The target was an immunity protein 45 domain-containing protein from Hyphomicrobiales, and the chain shown may be only one domain of it. The binder was a nanobody, a single antibody domain of 116 residues that reaches its target mainly through three loops, CDR1, CDR2 and CDR3. Residues are numbered sequentially along each chain, not by an antibody numbering scheme.

Target sequence: MSLIRLADWPDSMIYTGMRLRFPAILPYEDWVEFMLVVIPDQENALLVATGYKAGRIPQVLPPDAGPTGAVSCKWLMENWTKWVFPSTPPEQVWVVPAADPPSAAQ

Starting binder sequence: EVQLVESGGGQVETGGSLRLSCQASGSFANPNATAWFRQRPGKEREFVATIYTDDGSTTYGSSVKGRFTISRDNAKSTVYLQMNSLKPEDTAVYYCYAVKGPLGSWGQGTQVTVSS

The structures described here were computed, and so was every binding effect: nothing was measured, and whether any of these designs truly binds is unknown.

In the starting model, the nanobody sat over a target loop centered on P10. Binder residues A33 and A35 from CDR1, T50 and Y52 from CDR2, and Y97 and V99 from CDR3 all met that proline, while N32 hydrogen-bonded to the target's D11 and Y15. Further along CDR3, P102 and L103 reached A98 in a second target loop. The binder's framework also took part: F37 packed on I4, D8 and P10, E44 formed a salt bridge with R5, R45 and W106 covered S2, and F47 lay against D8. This design was the first template.

The first step tested G104L, near the end of CDR3. G104 had only grazed the target's P97. The mutation was predicted to be strongly harmful, and the model no longer gave a trustworthy placement of the binder, so there were no new contacts to interpret. Leucine is far bulkier than glycine, and the likely problem was a lack of room. The template stayed as it was.

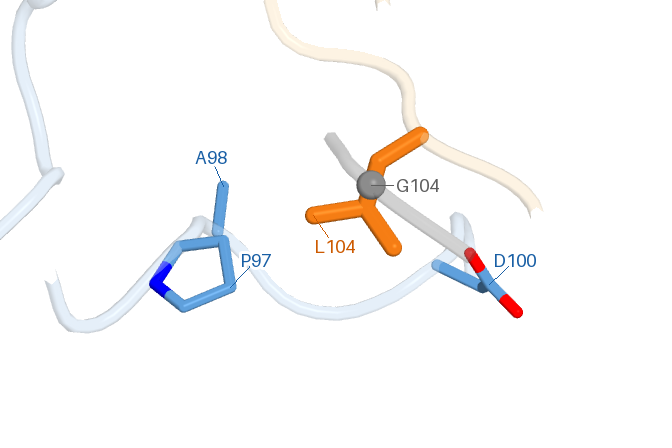
Close-up of G104L near target residues P97, A98 and D100, with the old side chain in gray, the new one in orange and the target in blue. Throughout, dashed lines are the polar contacts of just the one model drawn; the text goes by what most predictions agree on, which may be fewer bonds.

The second step combined N32R + Y52H + G101I. N32 held D11 and Y15 by hydrogen bonds, the side chain of Y52 bonded to the backbone of P10 and packed on D11, and G101 made slight contact with D11, Y15 and M18. Predicted affinity decreased sharply, and no reliable interface remained. All three mutations added or altered side chains in a close-fitting region, which may have upset the fit, but the step cannot say which one mattered. The template was kept.

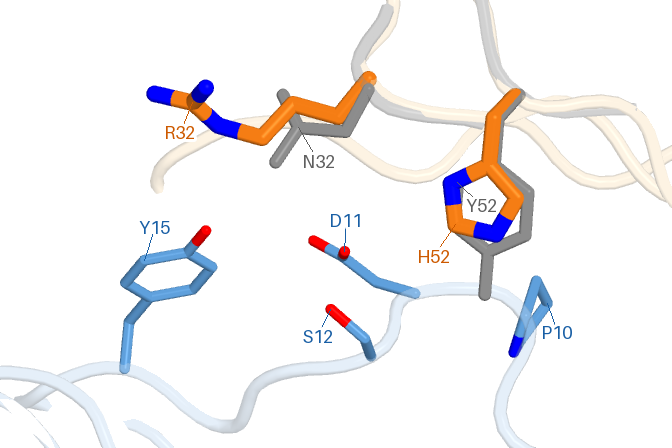
Close-up of N32R and Y52H laid onto the earlier design's pose, with target residues P10, D11, S12 and Y15.

Next came P102S. P102 in CDR3 packed on the target's Y15, M18 and A98, and its backbone shared a hydrogen bond with the backbone of A98. The calculation strongly disfavored the change, and the binding pose became uncertain. Serine is smaller and more polar than proline, so it probably offered less nonpolar surface to this patch. The mutation was not carried forward.

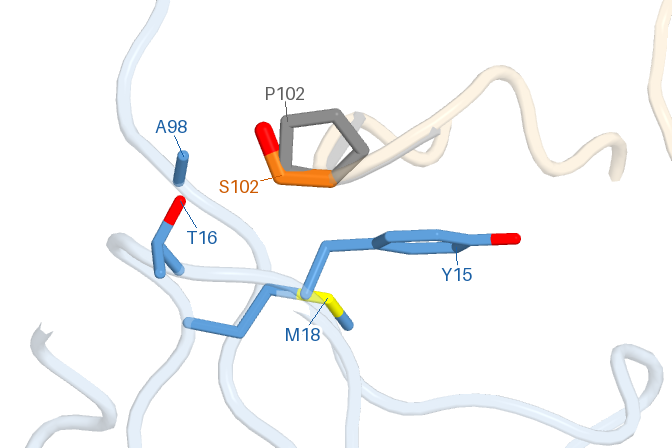
Close-up of P102S beside target residues Y15, T16, M18 and A98.

The same mutation returned in company, as N32S + Y52F + P102S. The three original residues supplied the polar contacts to D11, Y15 and P10 and the packing around A98 already described. This variant was predicted to bind worse than the template, though this time the model kept a defined interface. S32 only brushed D11, F52 still packed on D11 but had lost its bond to P10, and S102 kept M18 and the backbone bond to A98. The loss of polar contacts is a reasonable explanation, since phenylalanine has no hydroxyl group, but the three effects cannot be separated. Why P102S kept its pose here and not alone is unexplained. The template did not change.

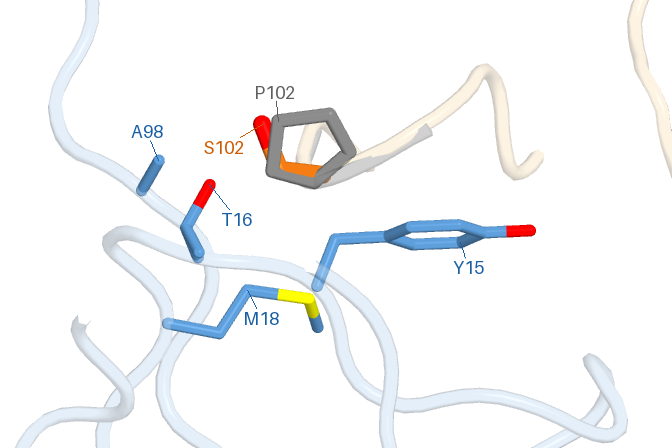
Close-up of P102S, from the variant that also carried N32S and Y52F, with target residues Y15, T16, M18 and A98.

The following step was N32D + P102A + L103V. It altered the N32 contacts with D11 and Y15, the P102 packing, and L103, which lay against the target's A98. The combination was predicted to be very harmful, with no dependable pose. N32D placed a negative charge where the template had met the acidic D11, and the other two mutations trimmed nonpolar bulk. Either could have contributed, and neither was isolated. The template was retained.

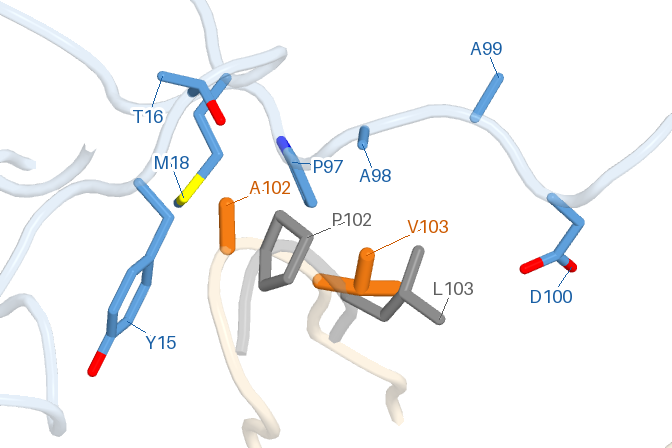
Close-up of P102A and L103V laid onto the earlier design's pose, with target residues Y15, T16, M18, P97, A98, A99 and D100.

G101N + P102R + G104K then changed three CDR3 positions: two glycines at the margin of the interface and the proline that packed on Y15, M18 and A98. Binding was predicted to be far worse, and the model lost confidence in where the binder sat. Three larger, polar side chains arriving together may have crowded the loop, but no single one can be blamed. The template remained in place.

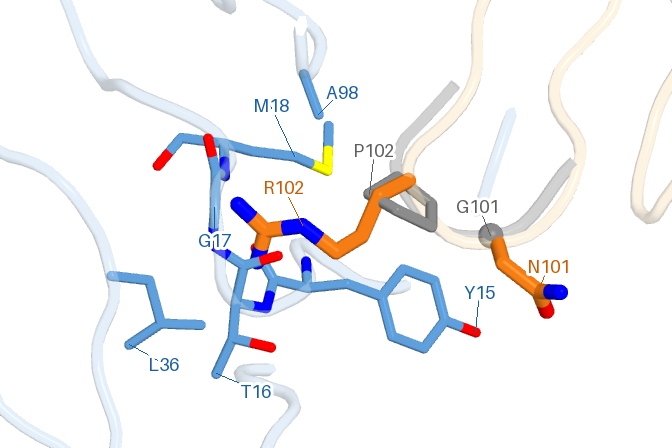
Close-up of G101N and P102R laid onto the earlier design's pose, with target residues Y15, T16, G17, M18, L36 and A98.

L103D was tried by itself. The leucine had packed on A98, a small nonpolar target residue. The calculation disfavored aspartate heavily, and no secure interface was left. A charged side chain is a poor partner for alanine, and the target's D100 lies close by, so both polarity and charge may have counted against it. L103 stayed in the template.

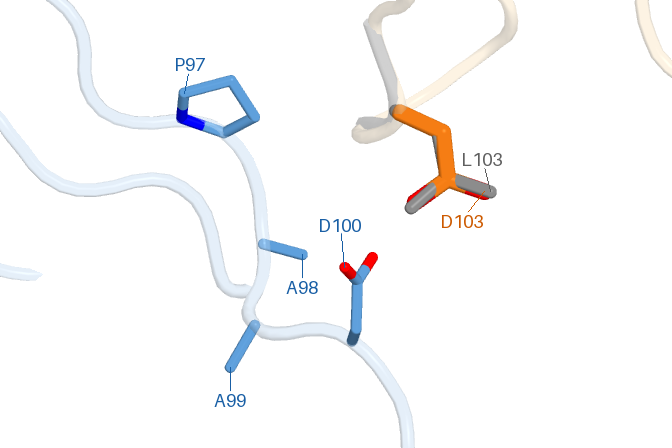
Close-up of L103D near target residues P97, A98, A99 and D100.

A35H moved attention to CDR1, where A35 packed on P10. Predicted affinity fell by a large margin, and the pose could not be trusted. Histidine is much larger than alanine, and there was probably too little space for it against the proline. The mutation was dropped.

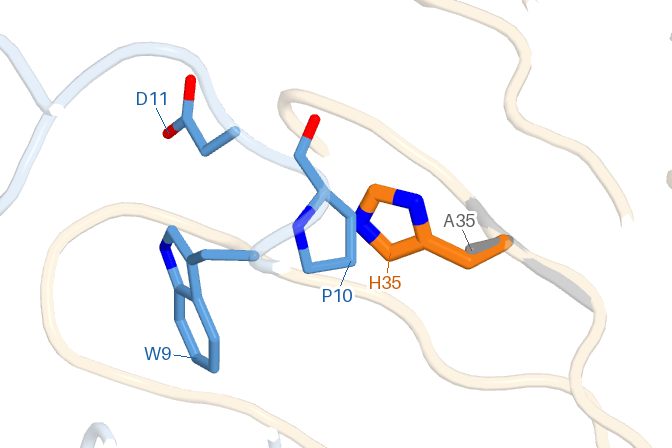
Close-up of A35H laid onto the earlier design's pose, with target residues W9, P10 and D11.

V99I + G101I + G104A went back to CDR3. V99 packed on W9, P10 and D11, while the two glycines made only marginal contact. The set was predicted to be severely harmful, again without a believable placement. Each mutation added bulk, which suggests a tightly fitted loop, but the result does not reveal which addition was decisive. The template was unchanged.

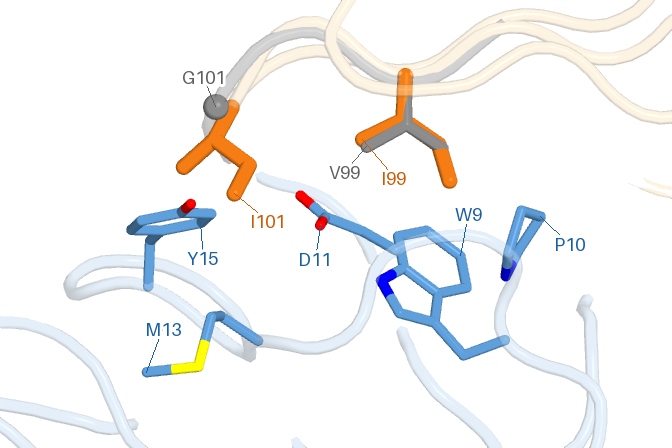
Close-up of V99I and G101I laid onto the earlier design's pose, with target residues W9, P10, D11, M13 and Y15.

L103V, seen earlier in a group, was now tested alone against the same A98 contact. It was predicted to bind far worse, and the interface was no longer well defined. Valine is nonpolar like leucine but shorter, so it may not have filled the space beside A98. This shows that the single mutation was enough to spoil the prediction. Leucine was kept.

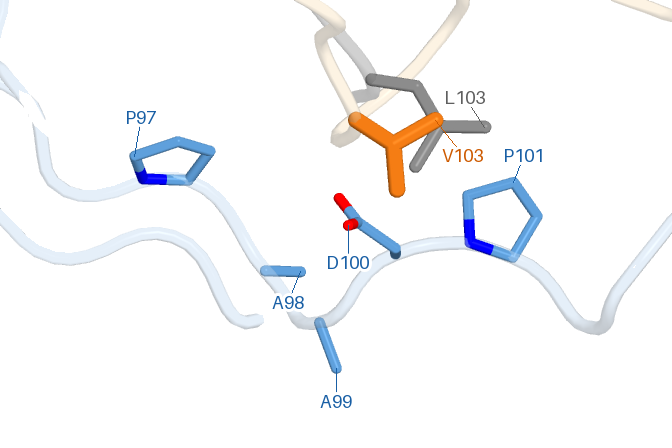
Close-up of L103V near target residues P97, A98, A99, D100 and P101.

T50L replaced a CDR2 threonine that packed on P10. The mutation was predicted to be markedly harmful, with the binding pose lost. Leucine is larger and cannot hydrogen-bond through its side chain, so either its size or its lack of polarity may have been at fault. The template kept T50.

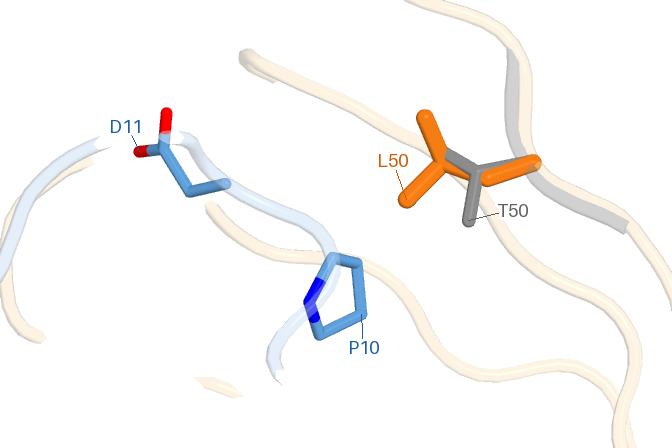
Close-up of T50L laid onto the earlier design's pose, with target residues P10 and D11.

A33F put a large aromatic ring where a small CDR1 alanine had packed on P10. The calculation disfavored it strongly and offered no firm pose. Crowding is the simplest explanation, since the ring needs much more room than a methyl group. A33 stayed.

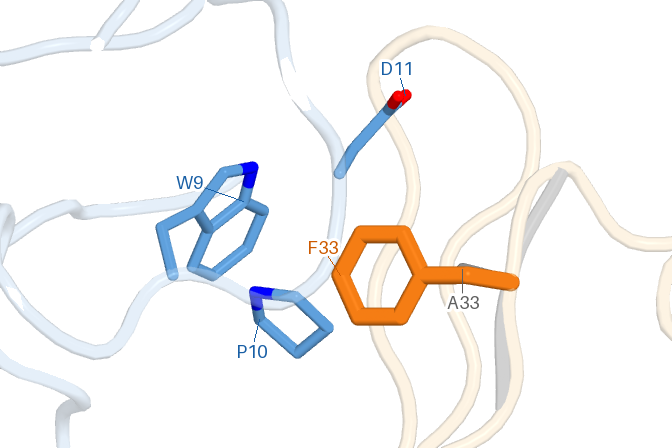
Close-up of A33F laid onto the earlier design's pose, with target residues W9, P10 and D11.

D54R concerned a CDR2 residue with no steady contact to the target. The mutation was predicted to be helpful, and the design carrying R54 became the new template. Arginine made no steady contact either, so the contacts do not explain the gain. The switch from negative to positive charge might act at a distance, but that is only a possibility.

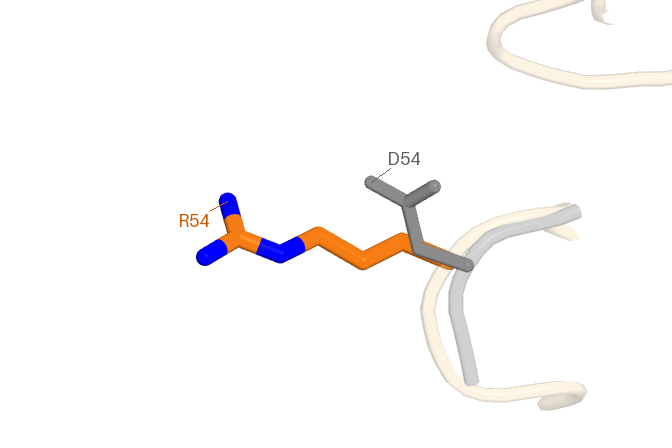
Close-up of D54R, with no target residue near enough to be drawn.

On this template, A33V + Y97H + G101N changed A33 on P10, Y97 on I4, W9 and P10, and the marginal G101. Predicted affinity decreased greatly, and the pose dissolved into uncertainty. Histidine has a smaller, more polar ring than tyrosine and may have covered the nonpolar I4 and P10 less well, but the other two mutations confound that reading. The template with R54 was retained.

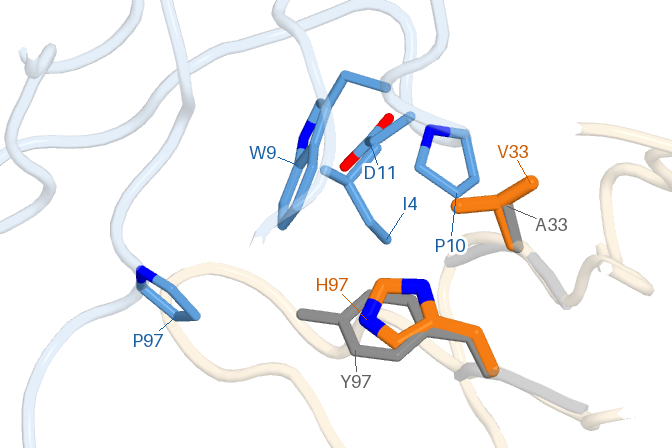
Close-up of A33V and Y97H laid onto the earlier design's pose, with target residues I4, W9, P10, D11 and P97.

L103Y returned to the leucine that packed on A98. Tyrosine was favored by the calculation, and the mutation joined the template. Y103 still packed on A98 and also reached P101, while neighboring P102 lost its packing on Y15. The larger aromatic side chain probably covered more of this nonpolar loop, which would also fit the poor results with the smaller valine and aspartate.

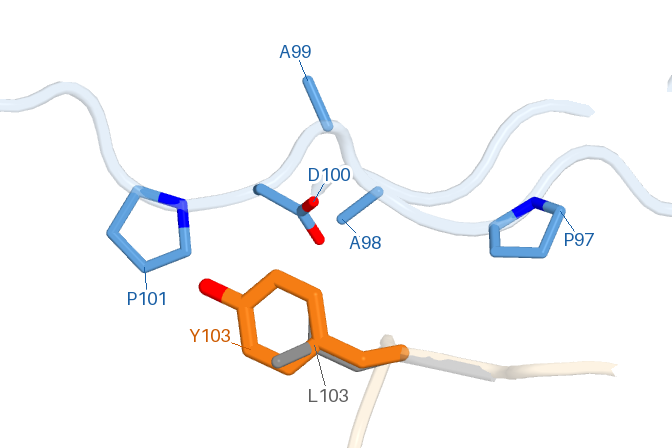
Close-up of L103Y near target residues P97, A98, A99, D100 and P101.

V99I was next examined alone. V99 packed on W9, P10 and D11. Isoleucine was predicted to bind worse, although the interface remained defined. I99 kept all three contacts, but A33 lost its packing on P10 and F37 lost D8. The extra carbon may have pushed neighboring residues slightly out of place. The template kept valine.

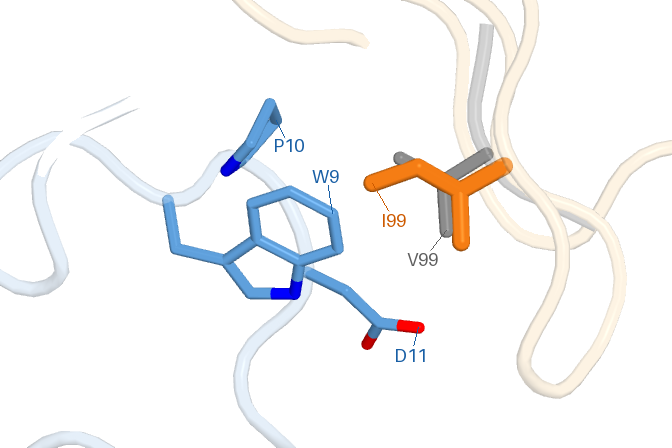
Close-up of V99I beside target residues W9, P10 and D11.

A33S + Y52Q + T53I altered A33, which packed on P10; Y52, whose side chain bonded to the backbone of P10 and packed on D11; and T53, which had no steady target contact. The set was predicted to bind better and became the new template. S33 hydrogen-bonded to and packed on D11, while the side chain of Q52 bonded to the backbones of P10 and S12. T50 gained a side-chain bond to the backbone of P10, N32 exchanged its bond to D11 for packing on Y15, and F47 moved from D8 to P10. F37 also lost D8. The added polar contacts may explain the gain, but the three mutations were not separated, and I53 touched nothing steadily.

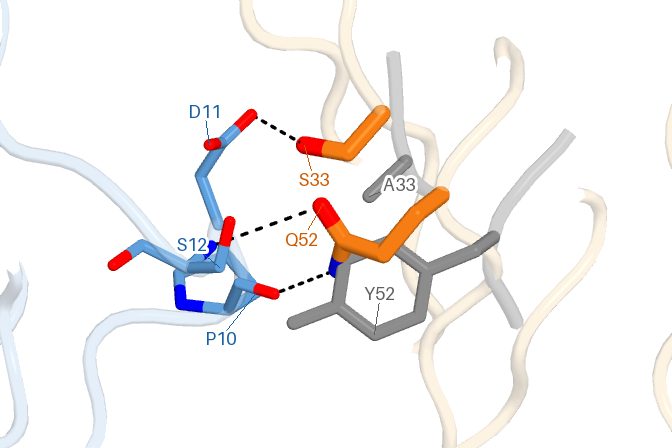
Close-up of A33S and Y52Q with target residues P10, D11 and S12.

P102R was then tried alone on this template, where P102 packed on G17 and A98 and kept its backbone bond to A98. The mutation was predicted to be essentially neutral, so it was not adopted. R102 hydrogen-bonded to both the side chain and the backbone of T16, packed on M18 and A98, and preserved the backbone bond. Meanwhile S33 gave up D11 for P10, N32 lost Y15, and F37 and F47 regained D8. The new polar contacts may simply have been offset by those lost elsewhere.

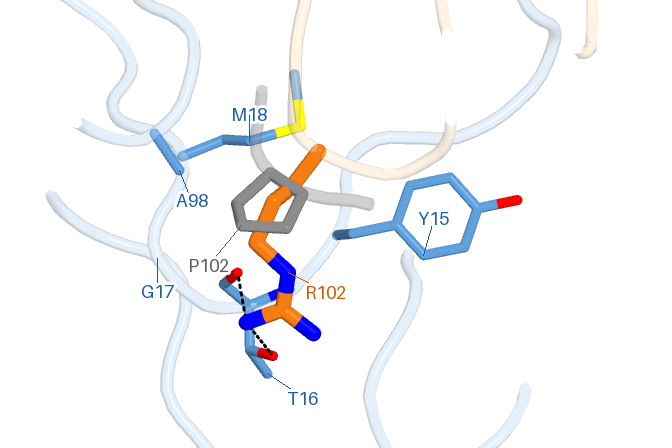
Close-up of P102R near target residues Y15, T16, G17, M18 and A98.

The best design was therefore the starting nanobody with D54R, L103Y, A33S, Y52Q and T53I, predicted to bind far better than the start, with a confidently modelled interface.

Final binder sequence: EVQLVESGGGQVETGGSLRLSCQASGSFANPNSTAWFRQRPGKEREFVATIQIRDGSTTYGSSVKGRFTISRDNAKSTVYLQMNSLKPEDTAVYYCYAVKGPYGSWGQGTQVTVSS

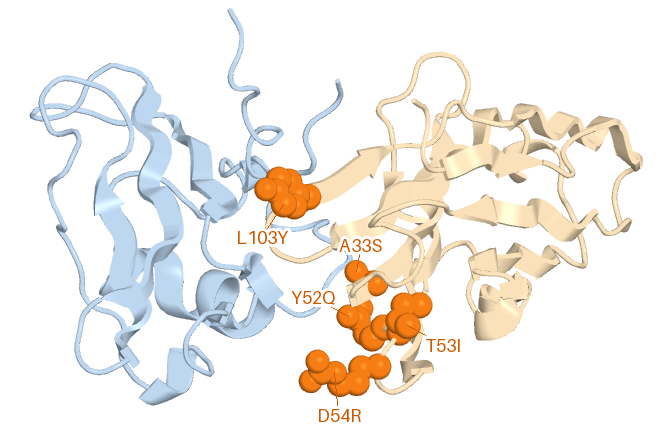
The whole final complex, with the target in pale blue, the binder in pale orange, and the side chains that differ from the start shown as orange spheres.

Taken together, the predictions favor a binder that closes tightly around the target's P10 and also grips the loop around A98. Near P10, small residues suit positions 33 and 35: phenylalanine at 33 and histidine at 35 each failed alone, while serine at 33 appeared in a successful group. Threonine suits 50, where leucine failed, and valine suits 99, where even isoleucine cost predicted affinity. Position 52 seems to want a side chain able to hydrogen-bond to the loop backbone. Glutamine is the best seen, though it was never tested alone, and histidine, also polar, appeared only in a failed group. Y97 is best kept for its broad aromatic contact, with the caution that its one replacement came in a group.

Around A98, position 103 favors a large aromatic residue and disfavors short or acidic ones. Position 102 works with proline; arginine was tolerated in the later template, while serine did poorly. Glycine is the safer choice at 104, since leucine failed alone, and probably at 101, where every replacement was made in combination. The same doubt covers N32, whose substitutes all came in losing groups. F37, R45, F47 and W106 were never varied, and their contacts with the target's S2, I4 and P10 argue for keeping them. Arginine at 54 is favored without a visible contact to explain it. Above all, the predictions warn against adding bulk where the fit is already close, and against giving up polar contacts with P10 and D11 without replacing them.